# Side-chain changes in a minibinder against a DUF1365 domain-containing protein

Target, a DUF1365 domain-containing protein from Hyphomicrobiales: MSLAFSYVLAGKGWADCSIEVDGAEMLMQVSHLSDAFDDLVRAVLSALTHGTTETAVFNDEPGTYRWRLTPSGEFLNIKITTYDDPFAREKDPSGYLSFDADCRLRTFAGAVLSAGQQLLIAHGEEGYMKQWKYPFPTAPLAQLKQALREK

Starting minibinder: MSEETRKEMIEYIKLMRELYGLDYDAPPYEELSDEEVIEQLEEVVEKLKELKKTPNWEPLRLSRR

Computed backbone of the complex, before any changes:
């Protein structure tokens, strides 16, 4: 019944991301080759508000981490598959399932919102842009916050 | 392979070579077959994986990123 999520900027277009659920843990180094945190926030928001399976993509150098978020009522399954080939597709047999855990949907959504709030506190919107090279995801985080206030 | 995917692969290869200092004459990418582009991508991926295995390896954080 434990969940921890962290997303922190490491400078020069890199971020360190971690997730832990009930002792299962994964650590990721994330490159600004794509707007990774924005992608995850939007996926979580959609899973929360629409109840649909969603994906998000983080990039390393080399390789990718593909998130699959599968909501079911109050619960969420989180899978992360690691690919060495940056152009691998979901069906690619080279993928390695690096994380697979179940949690409460709203608990994970709250953890992602909290990580976004910590990023804003640490950097501000301008600082985030300078370090990450994409805009801070103000609008989707505001929408996520509102969705979590609703019953 | 689609033209867009070929272009994306070539751009990735060029970027990784620049970032990680794979300093040799650039091949004439527009003259490579699709299979040769994939072989170049695989070689770059393997070189980066080898770099990650070195003692005290950390991701390169070059100012040109």
């Amino acid at each position: 019944m434990s969940l921890a999520f962290s997303y922190v900027l490491a400078g020069k277009g890199w971020a360190d991301c971690s997730i832990e659920v009930d002792g299962a843990e994964m650590l990721m180094q994330v490159s600004h080759l794509s707007d990774a945190f924005d992608d995850l926030v939007r996926a979580v928001l959609s899973a929360l508000t629409h109840g649909t399976t969603e994906t998000a993509v983080f990039n390393d150098e080399p390789g990718t981490y593909r998130w699959r978020l599968t909501p079911s009522g109050e619960f969420l399954n989180i899978k992360i598959t690691t690919y060495d080939d940056p152009f691998a597709r979901e069906k690619d047999p080279s993928g390695y399932l690096s994380f697979d855990a179940d949690c409460r949907l709203r608990t994970f959504a709250g953890a992602v919102l909290s990580a976004g709030q910590q990023l804003l506190i640490a950097h501000g919107e301008e600082g985030y842009m300078k370090q990450w090279k994409y805009p801070f995801p103000t609008a989707p985080l505001a929408q996520l916050k509102q969705a979590l206030r609703e019953k | 392979m689609s033209e867009e995917t070929r272009k994306e692969m070539i751009e990735y290869i060029k970027l990784m070579r620049e970032l990680y200092g794979l300093d040799y004459d650039a091949p004439p990418y527009e003259e490579l077959s699709d299979e040769e582009v994939i072989e170049q991508l695989e070689e770059v991926v393997e070189k980066l994986k080898e770099l990650k295995k070195t003692p005290n390896w950390e991701p390169l954080r070059l100012s040109r990123r």

All structures and outcomes below were predicted by computation, and none was measured.

## Mutant 1: Y12→W

Y12, in helix 1 of the starting binder, rested against target P86 and F87. Relative to this initial reference, predicted binding improved with Y12→W.

Tryptophan kept both contacts and also reached target P62, while binder L41 and V45 met target D85. The larger ring probably bridged the two proline-bearing target loops more fully. This mutant became the reference.

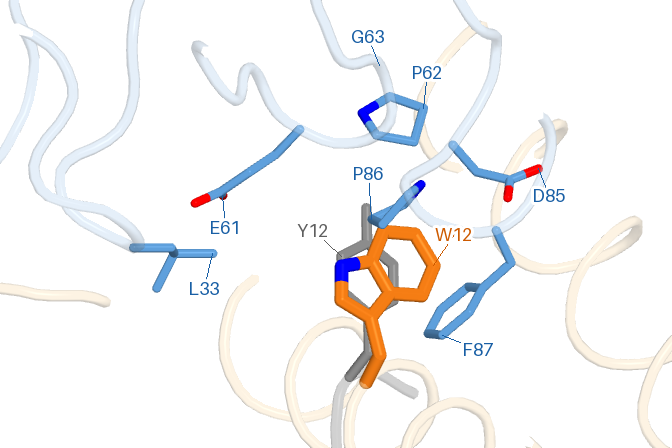
Y12→W near target P62, P86 and F87, with the old side chain gray, the new one orange and target residues blue. Dashes in these pictures mark polar contacts in a single prediction; the text follows the consensus of the predictions, so the two can differ.

## Mutant 2: M9→R

Binder M9, in helix 1, lay against target F87. With M9→R, the binder was predicted to grip the target worse.

Arginine still touched F87, but binder L41 and V45 lost contact with target D85. In this pose, an uncharged side chain may have suited the aromatic ring better. M9 was retained.

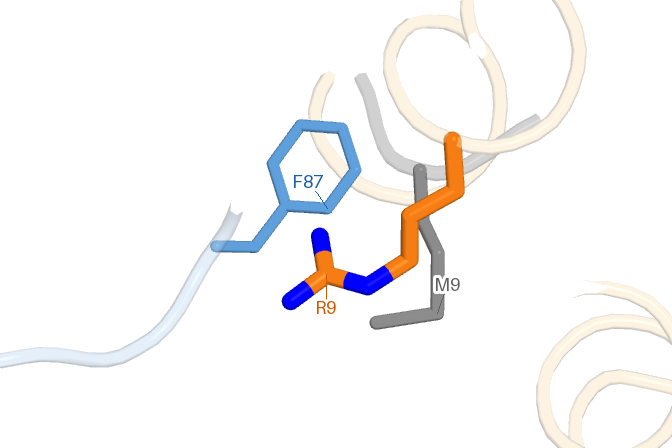
M9→R beside target F87.

## Mutant 3: L41→Y

Binder L41, in helix 2, contacted target D85 and F87. L41→Y was a large predicted regression from the reference.

The mutant could not be placed reliably on the target, so no contacts could be assigned. A long, rigid ring may have been too bulky for the space leucine filled. The change was dropped.

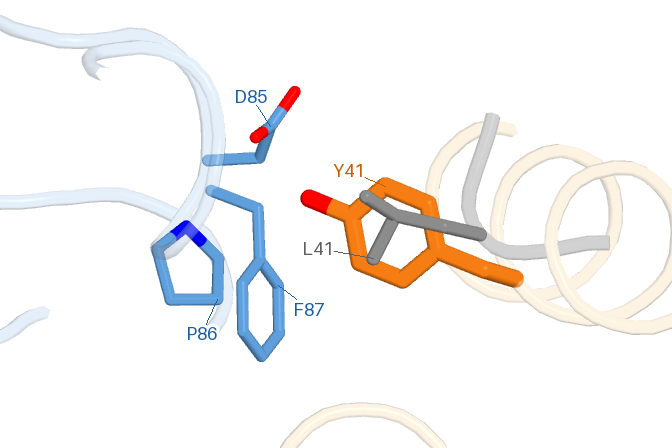
L41→Y with target D85, P86 and F87.

## Mutant 4: K49→V

Binder K49, in helix 2, formed a salt bridge with target D84. Computed binding deteriorated with K49→V.

Valine touched D84 but could not pair with its charge, and binder L41 and V45 parted from target D85. The missing salt bridge was the likely cost, despite a new hydrogen bond from binder R65 to target H32. K49 stayed.

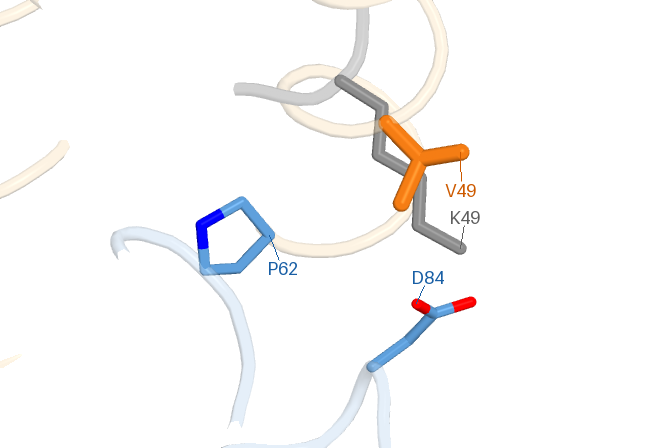
K49→V near target P62 and D84.

## Mutant 5: Y20→S, K52→R and L62→H

Binder Y20, in helix 1, touched and hydrogen-bonded to target E61. Binder K52, in helix 2, paired with target D60 and bonded to the E61 backbone, while binder L62, in helix 3, had no stable partner. With Y20→S, K52→R and L62→H, the modelled grip on the target was worse.

Arginine preserved lysine's interactions and added a hydrogen bond to target Q29, but neither serine nor histidine held a contact. Losing the tyrosine's hold on E61 was a plausible cause, though the three effects could not be separated. None was kept.

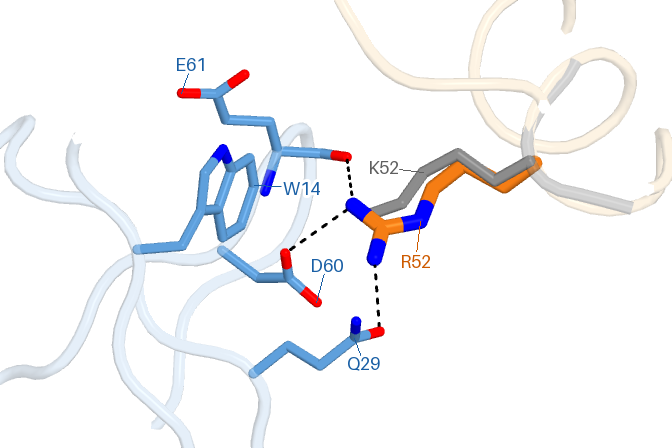
K52→R among target W14, Q29, D60 and E61.

## Mutant 6: L41→H

L41→H replaced the binder's helix 2 leucine, which sat against target D85 and F87. The prediction was a regression from the reference.

Histidine kept both contacts and added a hydrogen bond to D85. Taken with the tyrosine result, this suggested that the site preferred an aliphatic side chain to a polar ring. Leucine remained.

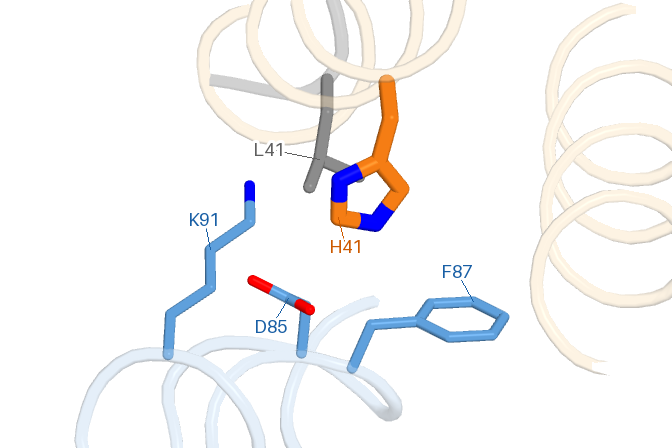
L41→H beside target D85, F87 and K91.

## Mutant 7: Y20→S, L48→R and E58→W

Binder Y20 hydrogen-bonded to target E61, binder L48 in helix 2 leaned on target P62, and binder E58 in helix 3 had no lasting contact. With Y20→S, L48→R and E58→W, predicted binding deteriorated sharply.

No dependable arrangement of the complex emerged. Putting a charge against the proline while removing the tyrosine could have disrupted the interface, but no single change could be blamed. All three were discarded.

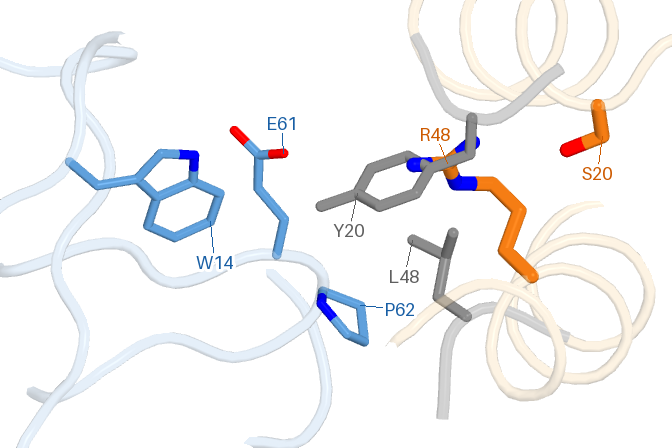
L48→R and Y20→S near target W14, E61 and P62, with the mutant superimposed on the reference pose.

## Mutant 8: L62→V

Binder L62, in helix 3, did not consistently touch the target. With L62→V, the binder was expected to grip about as well as before.

Valine brushed target K12, apparently adding too little to matter. The reference stood.

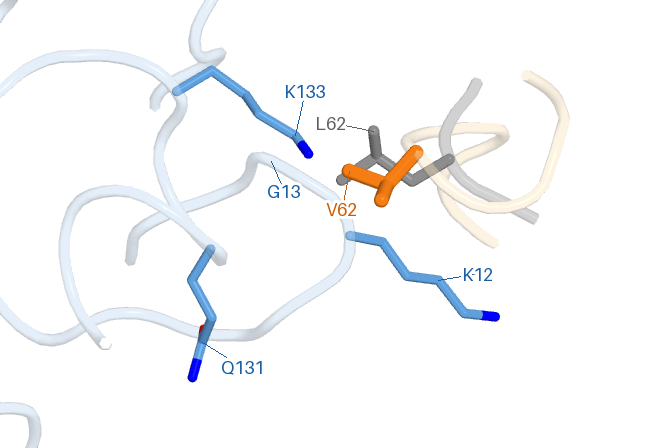
L62→V near target K12 and G13.

## Mutant 9: E58→R

E58→R reversed the charge of a binder helix 3 residue that had no regular target partner. The computed result was a regression from the reference.

Arginine lay against target W14 and Q29 and formed a salt bridge with target D16. These favorable-looking contacts did not explain the decline. The change was not kept.

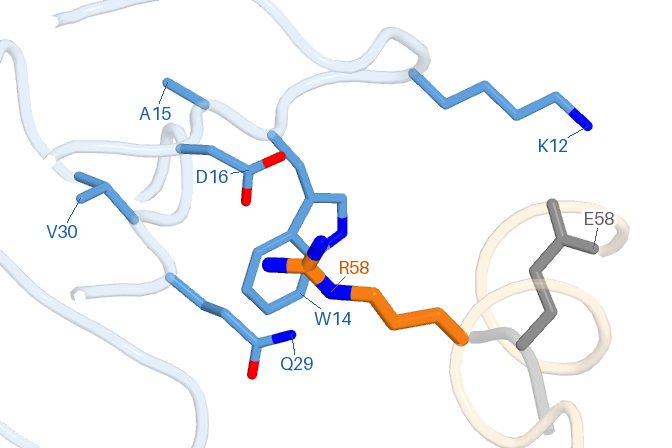
E58→R with target W14, D16 and Q29.

## Mutant 10: L48→F

Binder L48, in helix 2, pressed against target P62. Relative to the reference, modelled binding deteriorated greatly with L48→F.

The binder's position on the target became uncertain. Since phenylalanine is also hydrophobic, size or shape was the likelier problem, consistent with the earlier mutant containing L48→R. L48 was retained.

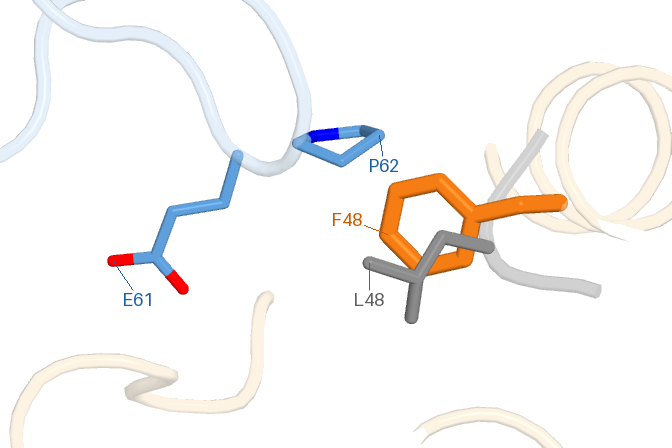
L48→F beside target E61 and P62.

## Mutant 11: E58→D

E58→D shortened the binder's acidic helix 3 side chain, which had made no persistent target contact. The binder was predicted to grip the target better.

Aspartate had no stable partner either, but binder L60 now touched target A10 and G11, and binder K49 settled against target D84. The benefit was probably indirect: a short acid may have let helix 3 seat better than the longer glutamate or arginine did. This mutant became the reference.

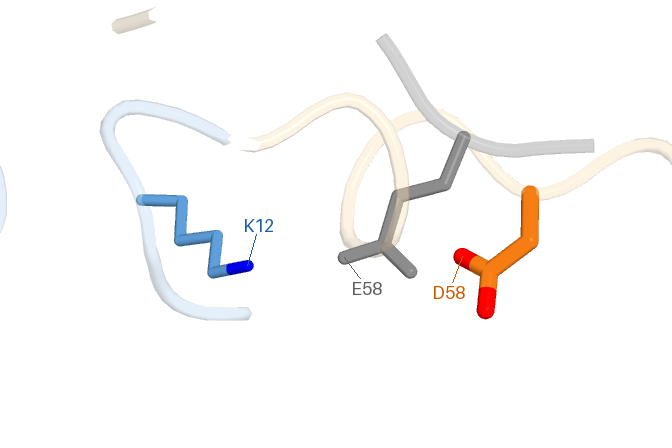
E58→D near target K12.

## Mutant 12: E4→K

Binder E4, early in helix 1, held no contact with the target. E4→K gave essentially no predicted change from the reference.

Lysine also found no partner, although binder L60 picked up target K12. The position seemed too remote for its charge to matter, and E4 stayed.

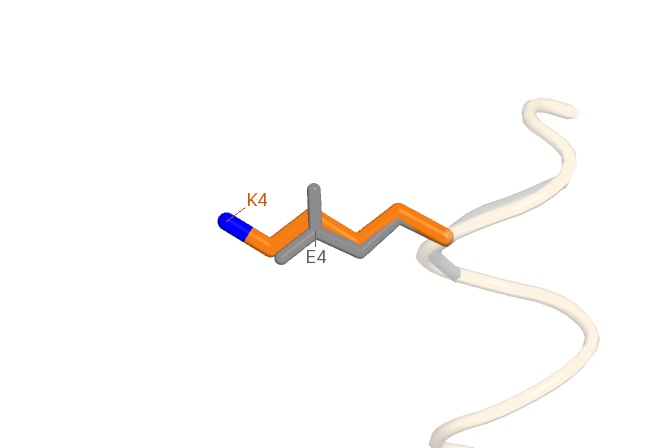
E4→K, with no target residue close enough to draw.

## Mutant 13: K14→R, T54→S and P59→E

Binder K14 in helix 1 and T54 in a loop had no lasting target contacts, whereas binder P59 in helix 3 rested on target W14. With K14→R, T54→S and P59→E, predicted binding improved.

None of the new side chains engaged the target consistently, but the binder shifted. Its W57 now lay against target W14 and hydrogen-bonded to target Q29, and its L41 reached target P86. Some contacts were lost, including a salt bridge between binder E42 and target K91. Removing the proline may have let helix 3 resettle, though no change was tested alone. All three entered the reference.

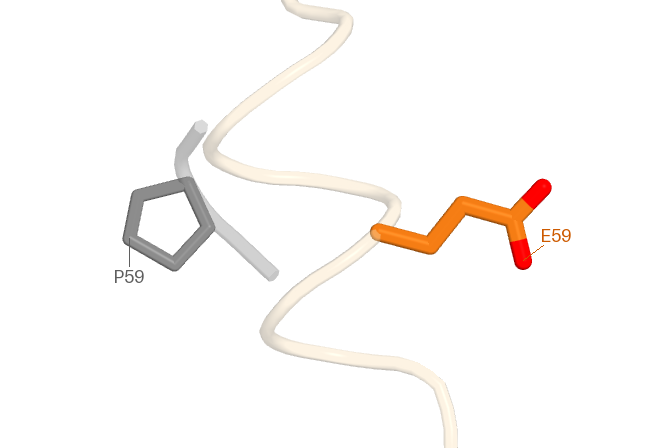
P59→E, with the previous binder superimposed on the new pose and no target residue near enough to draw.

## Mutant 14: M9→R

In the shifted reference, binder M9 still met target F87. With M9→R, the modelled grip on the target was about the same.

Arginine again touched F87, presumably through its aliphatic stem. The earlier penalty may have depended on the pose, since one contact lost then, binder V45 with target D85, was already absent. M9 was kept.

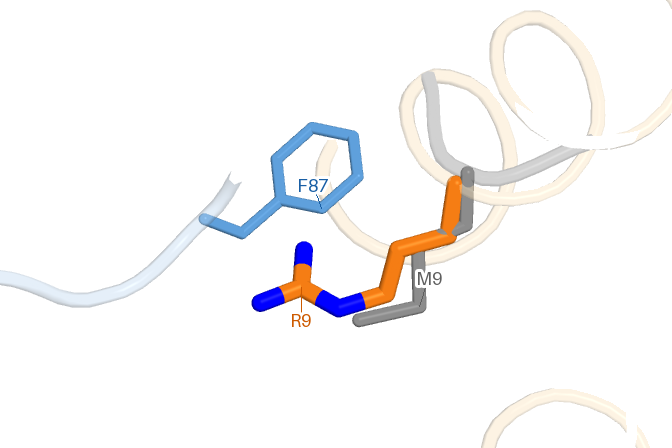
M9→R next to target F87.

## Mutant 15: T5→E

Binder T5, in helix 1, lacked a regular target partner. For T5→E, the computation showed no real change from the reference.

Glutamate formed a salt bridge with target R89. Such a pair, if exposed to water, may barely repay the cost of desolvating its charges. The change was not adopted.

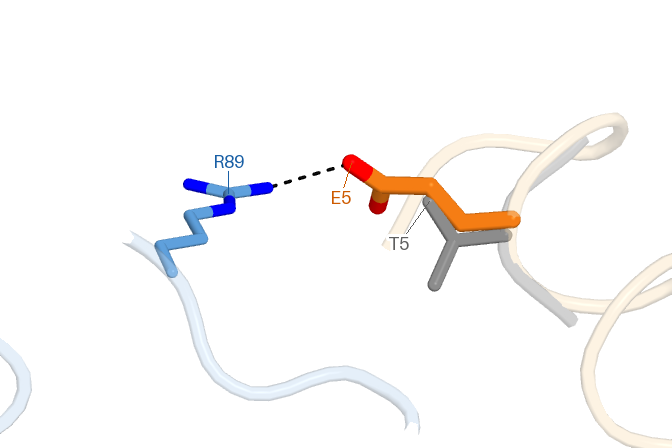
T5→E beside target R89.

## Mutant 16: L62→W

Binder L62, in helix 3, touched target A10 in the current reference. Predicted binding deteriorated with L62→W.

Tryptophan lay against target K12 and W14 instead. Binder W57 lost target W14, binder R61 lost its salt bridge to target D16, and binder R64 lost its bond to the target K12 backbone. The bulky ring probably displaced useful neighbors, whereas the small valine had been tolerated earlier. L62 stayed.

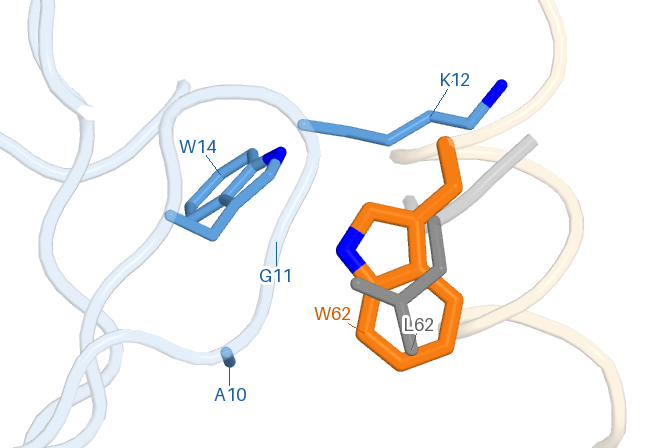
L62→W among target A10, G11, K12 and W14.

## Mutant 17: R64→N

Binder R64, in the terminal loop, touched target W14, hydrogen-bonded to the target K12 backbone and paired with target E61. R64→N left expected binding about level with the reference.

Asparagine held no contact, but binder R65 now met target K12 and W14 and formed a salt bridge with E61. The neighboring arginine appeared to compensate, even though binder W57 left target W14 and binder L62 left target A10. R64 was retained.

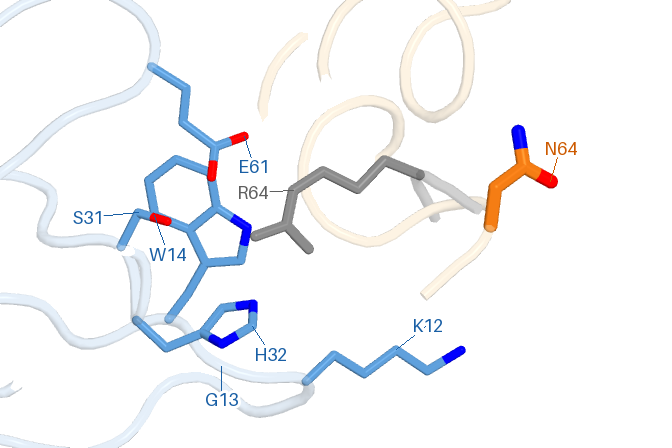
R64→N near target K12, W14 and E61.

## The resulting design and what the target favors

The best design was mutant 13, carrying Y12→W, K14→R, T54→S, E58→D and P59→E. It was predicted to bind far better than the starting binder, with a confidently modelled interface.

Final sequence: MSEETRKEMIEWIRLMRELYGLDYDAPPYEELSDEEVIEQLEEVVEKLKELKKSPNWDELRLSRR

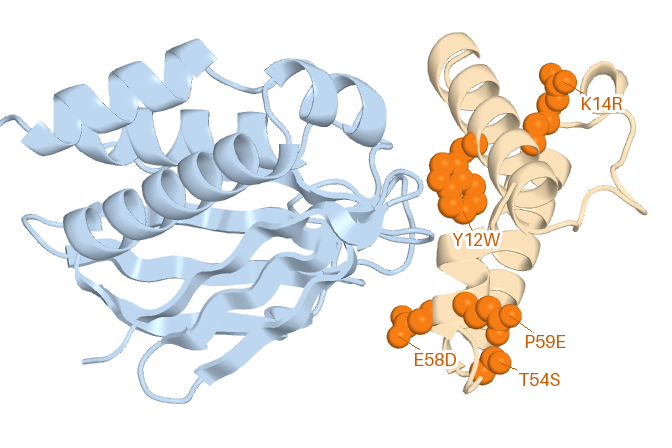
The final complex, with the target pale blue, the binder pale orange and side chains that differ from the start as orange spheres.

The predictions favored a closely fitted hydrophobic surface over target P62, P86 and F87. Tryptophan at binder position 12 spanned all three, supported by binder E8, M9, L41, V45 and L48. Leucine was preferred at 41 and 48, where every ring tried lowered predicted binding, tyrosine and phenylalanine severely.

Around this patch, the favored design met the target's acids with positive charges and hydrogen-bond donors: binder K49 with target D84, binder K52 with target D60, binder R61 with target D16, and binder Y20 and a terminal arginine with target E61. Binder M16 added packing against target L33 and E61. Mutants lacking K49 or Y20 fared worse, although Y20 was never changed alone.

Near target W14 and Q29, the predictions favored a short acid at binder position 58, which hydrogen-bonded to Q29 in the final pose, and room for binder W57 and R61 to lie against W14. They argued against arginine at 58 and tryptophan at 62, and against counting a new hydrogen bond or salt bridge as a gain in itself.